# Mutating a minibinder against a DUF3861 protein

The target is a DUF3861 domain-containing protein from Alphaproteobacteria.

Target sequence: MPYRYRVSLEETDNGDTEKRRLVFDTVNHDDIFSVIDRIAAKSVLPADETAEFAVGLKLFGEIMLRHRGDPLFQELLGQVGAFIRKLKALEDRSPADAEA

Starting binder: SEELSEGEREERRERRKREMVREFDRVYRESKERYRRENPGMSEKKVEEKADDVVYFLAWNYTGDVAEEAYEEVKRLN

Here is the predicted structure of the unmutated complex.
Amino acid sequence: MPYRYRVSLEETDNGDTEKRRLVFDTVNHDDIFSVIDRIAAKSVLPADETAEFAVGLKLFGEIMLRHRGDPLFQELLGQVGAFIRKLKALEDRSPADAEA
Amino acid sequence: SEELSEGEREERRERRKREMVREFDRVYRESKERYRRENPGMSEKKVEEKADDVVYFLAWNYTGDVAEEAYEEVKRLN
């Protein structure tokens, strides 16, 4: 059962100019909030970058897989899969001891 | 609770898994064909490894243990 999200991208610069806003609805096969939590637990990124990374990965990943027949994305699919395999393997380790 | 019985929940789960196995197997076969076509000198073992990476990505995109189980079943079948 798919998860439905509303994404809002808002300019936050501190100028006096009008700030642009983009809002769109998206569907994802995964609970993105759970993905954020799992990546946060690894402590491999600063806390404020974890959500950015996880949301970016899931939104881009959904589009790539939706269009997996398109030559534009085809070579990248396997490379992303290999990357995700490495990322998931880190979650199964003891991140606190990574430098040891 | 007056929700689905345990048998009904298990049947829904199994149906979902079968659907995923079909989709993942199709993607695996399509990916192997693409790698062979685009890389004529690539060994069959390498073709299988790369197609496996594509299906791993697809399985990861789905929520929960059902997708992981489906992925493992496709590996057993191939």
């Amino acid at each position: 059962m798919p998860y439905r999200y509303r994404v809002s991208l808002e300019e936050t610069d501190n100028g006096d100019t009008e700030k642009r806003r983009l809002v769109f609805d998206t569907v994802n096969h995964d609970d993105i909030f759970s993905v954020i939590d799992r990546i946060a637990a690894k402590s491999v990124l600063p806390a404020d970058e974890t959500a950015e990374f996880a949301v970016g990965l899931k939104l881009f990943g959904e589009i790539m897989l939706r269009h997996r027949g398109d030559p534009l994305f085809q070579e990248l699919l396997g490379q992303v899969g290999a990357f995700i395999r490495k990322l998931k393997a880190l979650e199964d380790r003891s991140p606190a001891d990574a430098e040891a | 609770s007056e929700e689905l019985s345990e048998g009904e929940r298990e049947e829904r789960r199994e149906r979902r898994k079968r659907e995923m196995v079909r989709e993942f197997d199709r993607v695996y076969r399509e990916s192997k064909e693409r790698y062979r076509r685009e890389n004529p000198g690539m060994s069959e073992k390498k073709v299988e490894e790369k197609a496996d990476d594509v299906v791993y990505f697809l399985a990861w995109n789905y929520t929960g243990d059902v997708a992981e189980e489906a992925y493992e079943e496709v590996k057993r079948l191939n």

All the structures and changes in binding described here come from computation, and none has been measured.

## D52E and Y56E

What do two glutamates do in the binder's second helix? With D52E and Y56E, predicted affinity decreases, so the starting design remains the current lead.

Binder position 52 trades its salt bridge with target Arg85 for a backbone hydrogen bond. Glu56 pairs with target Lys88 but gives up the tyrosine's contact with Ile84. The new charge pair may be too little to repay these losses.

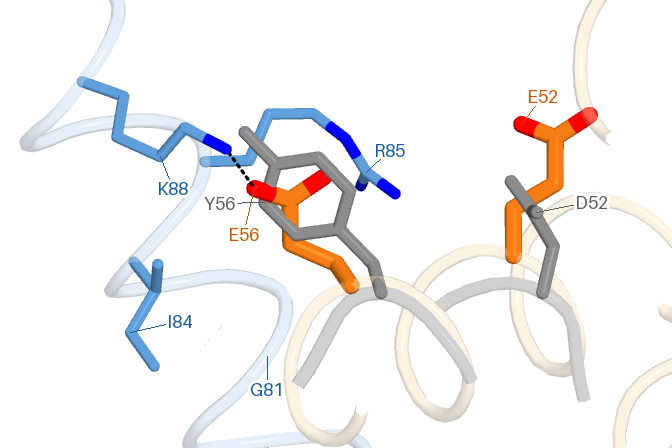
Y56E and D52E near target Gly81, Ile84, Arg85 and Lys88, with old side chains in gray, new ones in orange and target residues in blue. Each close-up shows one of several predicted models, with close polar atoms joined by dashes; the text follows the consensus of the predictions, so the two can differ.

## Y35H and F57Q

What happens with Y35H in the first helix and F57Q in the second? Predicted binding is greatly reduced, and the model cannot place the binder reliably.

Binder Tyr35 only grazes the target, whereas Phe57 sits among the target's Gly61, Met64, Leu65, Leu77, Val80, Gly81 and Ile84. A polar amide in that greasy patch is the likelier culprit, though the mutations are not tested separately.

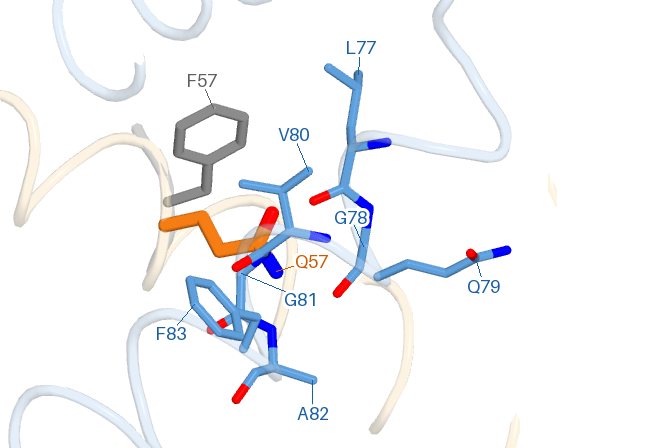
F57Q laid onto the earlier design's pose, beside target residues Leu77 through Phe83.

## Y56T and F57Y

How do the neighboring mutations Y56T and F57Y fare? The variant comes out behind in the prediction.

Binder Tyr57 keeps the ring's contacts and adds a hydrogen bond to the backbone of target Gly61. The shorter Thr56, however, touches target Gly81 in place of Ile84 and Arg85. The binder also shifts, and its Asp52 loses the salt bridge to Arg85. The added bond apparently cannot offset this rearrangement.

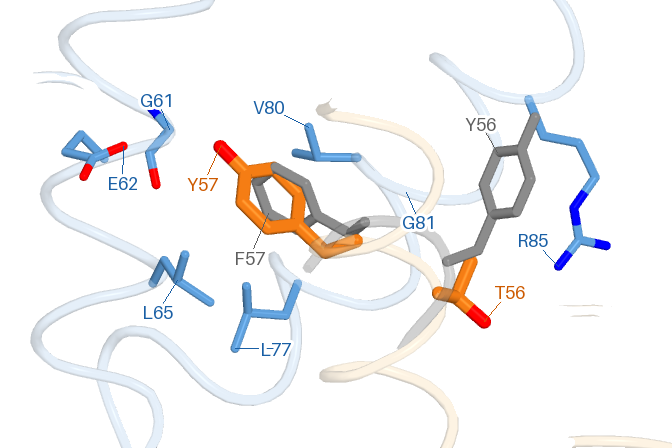
F57Y and Y56T with target Gly61, Leu65, Leu77, Val80, Gly81 and Arg85.

## D53Q and W60M

What follows from D53Q and W60M, both in the second helix? By the model, this variant is much less likely to bind, and its position on the target is uncertain.

In the current lead, Asp53 forms a salt bridge with target Arg85, and Trp60 rests against target Leu57, Lys58 and Ile84. Glutamine lacks the charge and methionine lacks the broad ring, so either loss could matter.

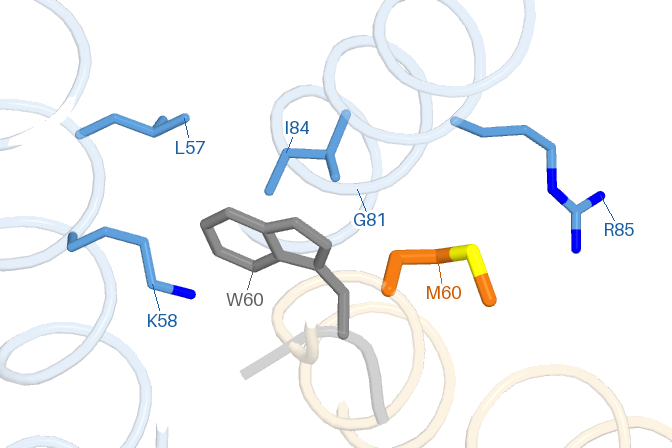
W60M beside target Leu57, Lys58 and Ile84.

## Y56Q and Y62H

What if two second-helix tyrosines change, through Y56Q and Y62H? Predicted affinity decreases sharply, and no dependable bound structure emerges.

Before mutation, binder Tyr56 lies against target Ile84 and Arg85, while binder Tyr62 meets target His29. Both replacements are smaller and more polar, and may cover those surfaces less well.

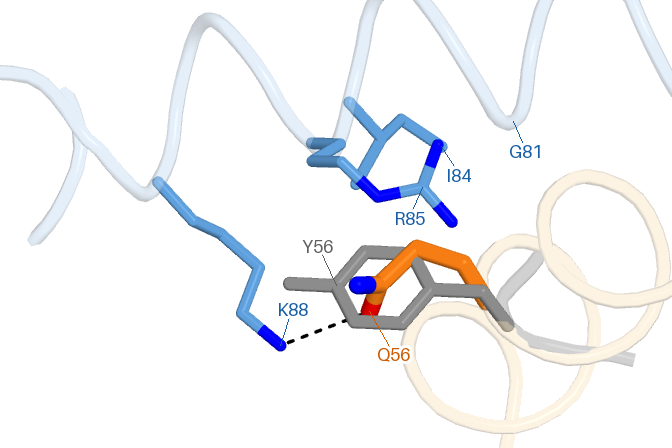
Y56Q near target Gly81, Ile84, Arg85 and Lys88.

## R34D and F57D

How does the binder respond to the aspartates of R34D and F57D? It falls far behind in the prediction, with no trustworthy placement on the target.

Binder Arg34 originally reaches from the first helix to target Gln74, and its charge is now reversed. F57D puts a charge where a ring meets the target's hydrophobic patch. Stripping water from a carboxylate is costly, which plausibly contributes.

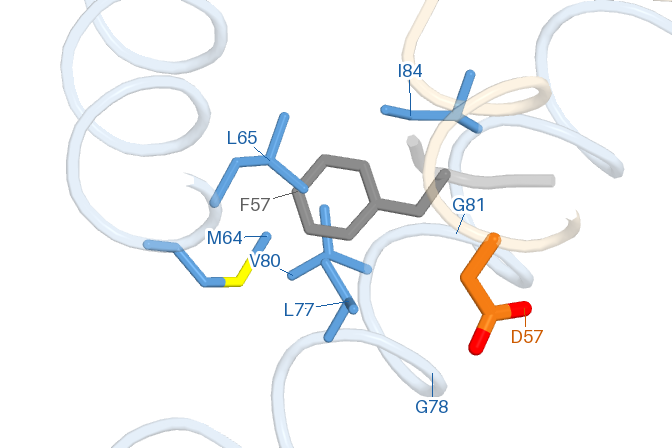
F57D among target Met64, Leu65, Leu77, Val80 and Ile84.

## E23W and N61Q

What comes of pairing E23W in the first helix with N61Q in the second? Predicted binding is improved, and this variant becomes the current lead.

Binder Trp23 replaces a salt bridge to target Arg68 with packing against Leu65 and Arg68. Binder Gln61, one carbon longer than asparagine, retains the hydrogen bond to target Glu62, adds one to the backbone of Lys58, and lies against Gly61, Glu62 and Leu65. That extra reach is an attractive explanation, although both mutations arrive together.

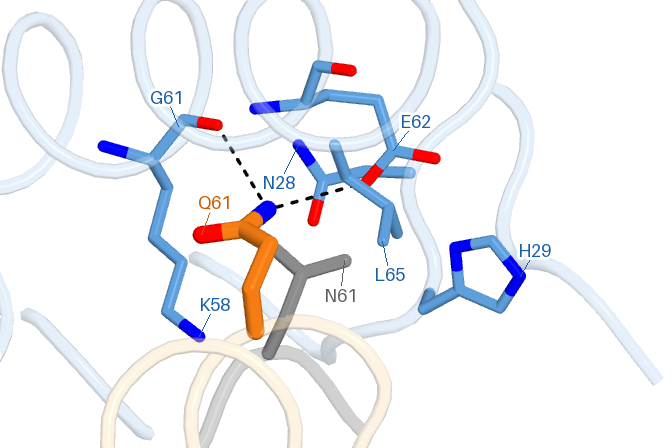
N61Q with target Lys58, Gly61, Glu62 and Leu65.

## V27E and T63G

Where do V27E in the first helix and T63G in a loop take the design? Predicted affinity increases, and both mutations are carried forward.

Binder Val27 has no stable target contact by this stage, while Glu27 forms a salt bridge with target Arg68. Gly63 gives up threonine's packing against target His29 and Asp30, only brushing the latter. The gain may come from the charge pair, from glycine's freedom to relax the loop, or from both.

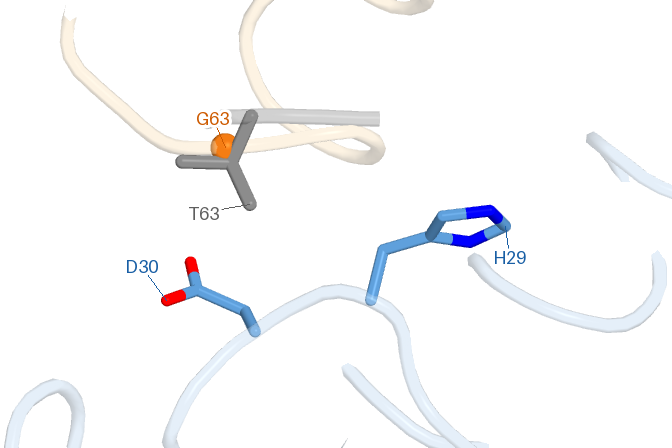
T63G next to target His29 and Asp30.

## Y56L and F57I

What happens when Y56L and F57I exchange rings for branched chains? Predicted binding is strongly reduced.

Binder Leu56 loses target Ile84. Ile57 still meets the hydrophobic patch, picking up target Leu65 and Gly81 but losing Gly61. In the binder's first helix, Trp23 and Arg34 lose their packing, and Arg34 approaches the similarly charged target Arg68. Hydrophobicity alone seems insufficient here, and ring shape probably matters too.

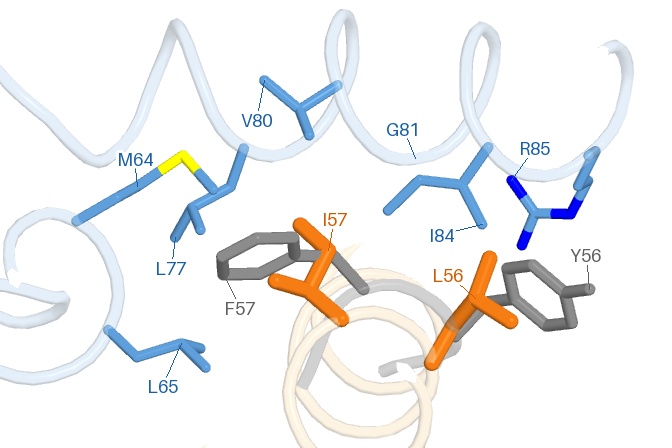
F57I and Y56L with target Met64, Leu65, Leu77, Val80, Ile84 and Arg85.

## W23F and Q61M

Do W23F and Q61M move the prediction? Predicted binding is essentially unchanged, and the current lead stays.

Binder Phe23 keeps target Arg68 but lets go of Leu65, which binder Phe57 and Tyr62 now touch. Met61 loses glutamine's hydrogen bonds yet lies along target Lys58, Gly61 and Glu62. A long, flexible side chain may be able to substitute packing for those bonds.

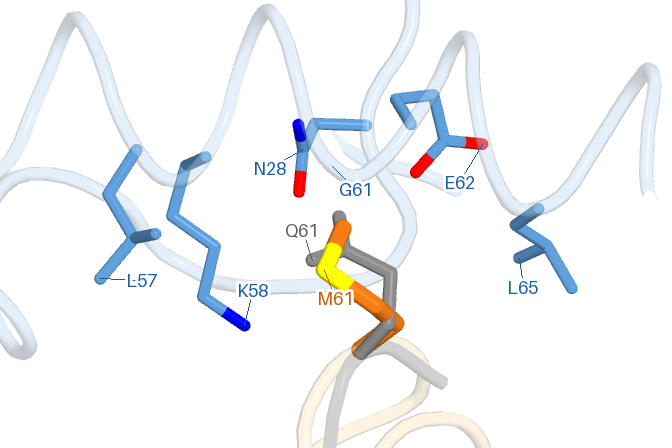
Q61M beside target Lys58, Gly61, Glu62 and Leu65.

## D52W and Q61Y

What do the aromatic rings of D52W and Q61Y bring to the second helix? The model rates this variant far less likely to bind.

Binder Trp52 loses the salt bridge to target Arg85 and hardly contacts it. Tyr61 makes extensive contacts, including hydrogen bonds with target His29, Lys58 and Glu62, but binder Trp60 loses its backbone bond to Lys58. The missing charge or the added bulk could outweigh tyrosine's new interactions.

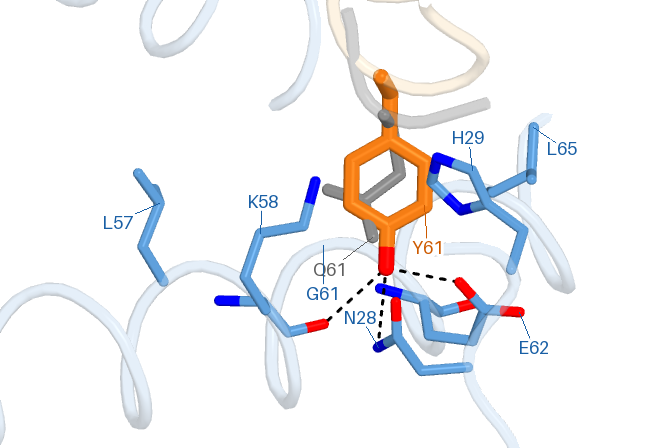
Q61Y among target His29, Lys58, Gly61, Glu62 and Leu65.

## M20F and W23E

How does M20F fare alongside W23E, which restores the first helix's original glutamate? The pair comes out ahead in the prediction and joins the current lead.

Binder Glu23 regains its salt bridge with target Arg68, now alongside Glu27. Binder Leu58 also gains contact with Arg68, and Tyr62 with target Leu65, although binder Arg26 brings a positive charge near Arg68. Neither methionine nor phenylalanine at position 20 touches the target consistently, so contacts cannot explain any role it has. The result hints that Trp23 was not the source of the earlier gain.

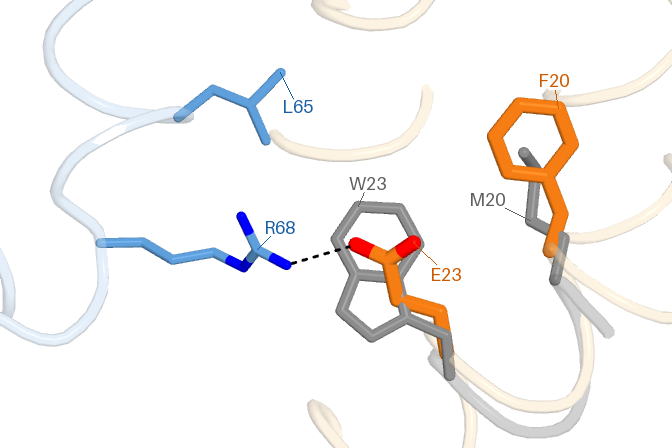
W23E and M20F with target Leu65 and Arg68.

## V54T and Q61L

What is the effect of V54T and Q61L in the second helix? Predicted affinity decreases.

Binder Thr54 touches target Leu77 as valine does, but brings a hydroxyl to a nonpolar neighbor. Leu61 has a backbone hydrogen bond to target Lys58 and still meets Gly61 and Leu65, yet loses Glu62 entirely. Since methionine keeps that last contact in a variant that holds level, reaching Glu62 may matter.

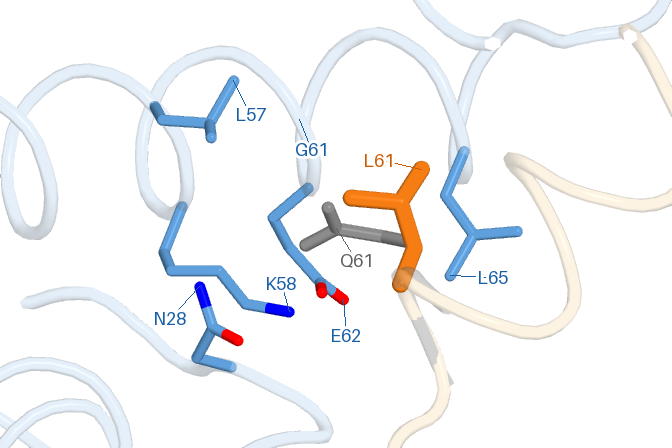
Q61L near target Lys58, Gly61, Glu62 and Leu65.

## E27F and Q61N

What if E27F accompanies Q61N, a return to asparagine? Predicted binding is reduced.

Binder Phe27 leans on target Arg68 but cannot form a salt bridge. The shorter Asn61 touches target Gly61 and Leu65 without glutamine's hydrogen bonds to Lys58 and Glu62. A new hydrogen bond from binder Tyr71 to target Arg85 seems insufficient to make up the difference.

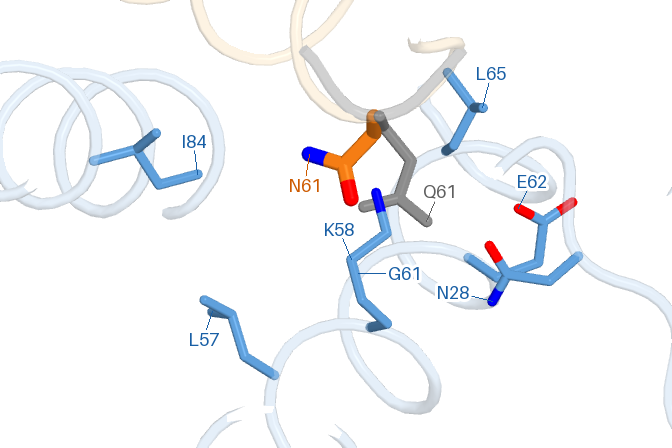
Q61N alongside target Lys58, Gly61, Glu62 and Leu65.

## F57Y and Q61S

How do the hydroxyl groups of F57Y and Q61S suit the second helix? The variant lands far behind the current lead in the prediction.

Binder Tyr57 preserves the ring's packing and hydrogen-bonds to the target backbone at Gly61 and Leu65. Little Ser61 reaches only target Leu65, abandoning Lys58, Gly61 and Glu62. That looks costly, but both variants containing Tyr57 lose ground, so its hydroxyl may share the blame.

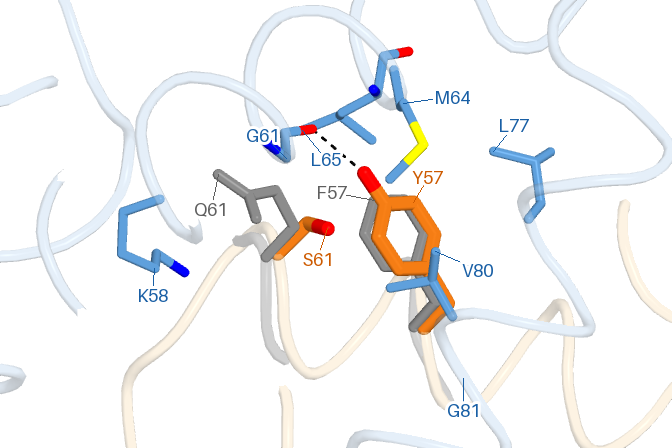
F57Y and Q61S with target Lys58, Gly61, Met64, Leu65, Leu77 and Val80.

## D53Q and L58K

What happens when D53Q and L58K make the second helix more positive? Predicted affinity decreases steeply.

Binder Gln53 keeps target Gly78 but loses Ala82 and the Arg85 salt bridge. The binder's new Lys58 touches target Leu65 and sets a positive charge beside Arg68, where leucine had packed. Binder Glu23 loses its bridge to Arg68 as well. Disturbing charge pairing at both target arginines probably explains the drop.

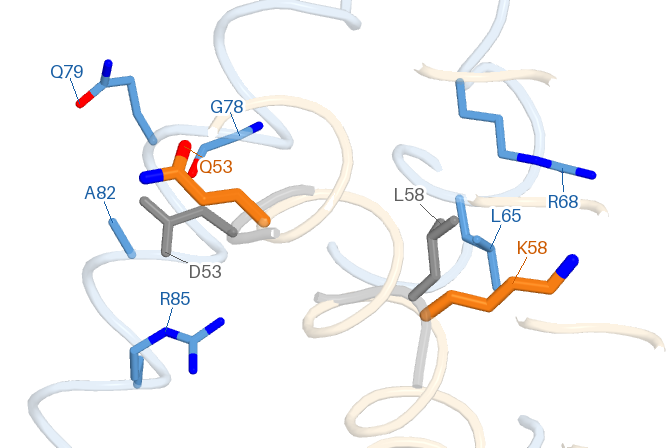
D53Q and L58K near target Leu65, Arg68, Gly78, Ala82 and Arg85.

## Y62K and Y71W

What about Y62K in the second helix with Y71W in the third? Binding becomes much less likely, according to the model.

Binder Lys62 still touches target His29 and Leu65, but its charge sits close to Arg68. Trp71 loses tyrosine's faint contact with target Arg85. Repulsion near Arg68 is again a reasonable suspect, and a new salt bridge from binder Glu68 to target Lys88 does not rescue the variant.

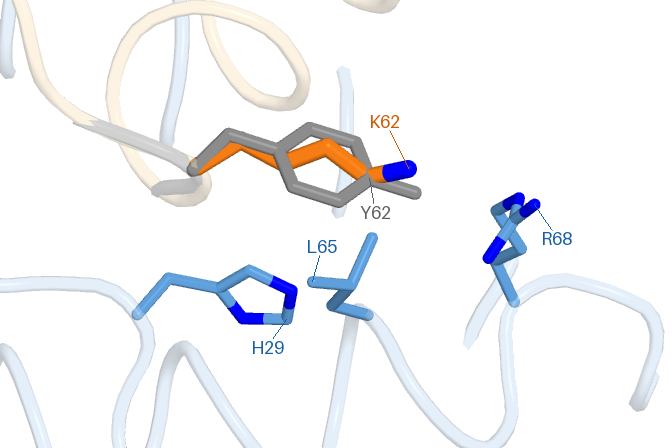
Y62K beside target His29, Leu65 and Arg68.

## L58I and Y62F

What difference do L58I and Y62F make in the second helix? Predicted binding stays about the same, and neither mutation is kept.

Binder Ile58 maintains contact with target Arg68 and adds Leu65. Phe62 meets target His29 and Leu65 just as tyrosine does, suggesting that the hydroxyl is dispensable. Both positions appear to accept similar, uncharged replacements.

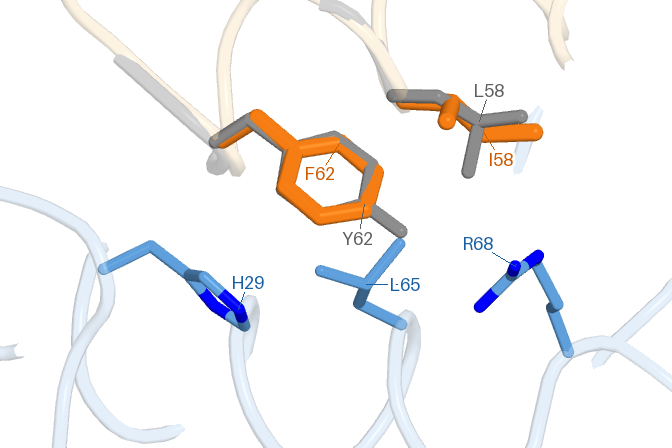
Y62F and L58I with target His29, Leu65 and Arg68.

## The final design: M20F, V27E, N61Q and T63G

The best design overall is the lead established by M20F and W23E. Its predicted binding is greatly improved over the start, and its interface is modelled with confidence. It carries M20F, V27E, N61Q and T63G, with position 23 back at glutamate.

Final binder: SEELSEGEREERRERRKREFVREFDREYRESKERYRRENPGMSEKKVEEKADDVVYFLAWQYGGDVAEEAYEEVKRLN

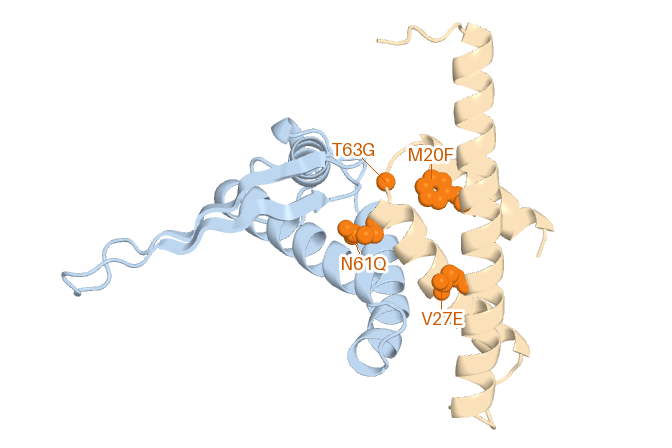
The final complex, with the target in pale blue, the binder in pale orange and side chains that differ from the start as orange spheres.

## What this target wants from a binder

Every variant changes a pair of residues, so preferences at single positions are inferences. The predictions favor a second helix with an aromatic center: binder Phe57 against target Gly61, Met64, Leu77 and Val80, flanked by binder Tyr56 and Trp60 around target Ile84. Uncharged side chains extend this surface, with valine at binder position 54, leucine or isoleucine at 58, and tyrosine or phenylalanine at 62.

At binder position 61, they favor a long, flexible side chain that reaches target Lys58 and Glu62. Glutamine fills that role, and methionine appears tolerated. They also favor acids facing the target's arginines, with binder Glu23 and Glu27 at Arg68, and binder Asp52 and Asp53 at Arg85.

The predictions argue against replacing the central aromatics, shortening position 61, removing the acids that face target Arg85, or adding lysine near target Arg68. Extra hydrogen bonds do not appear to compensate when that packing or charge pairing is lost.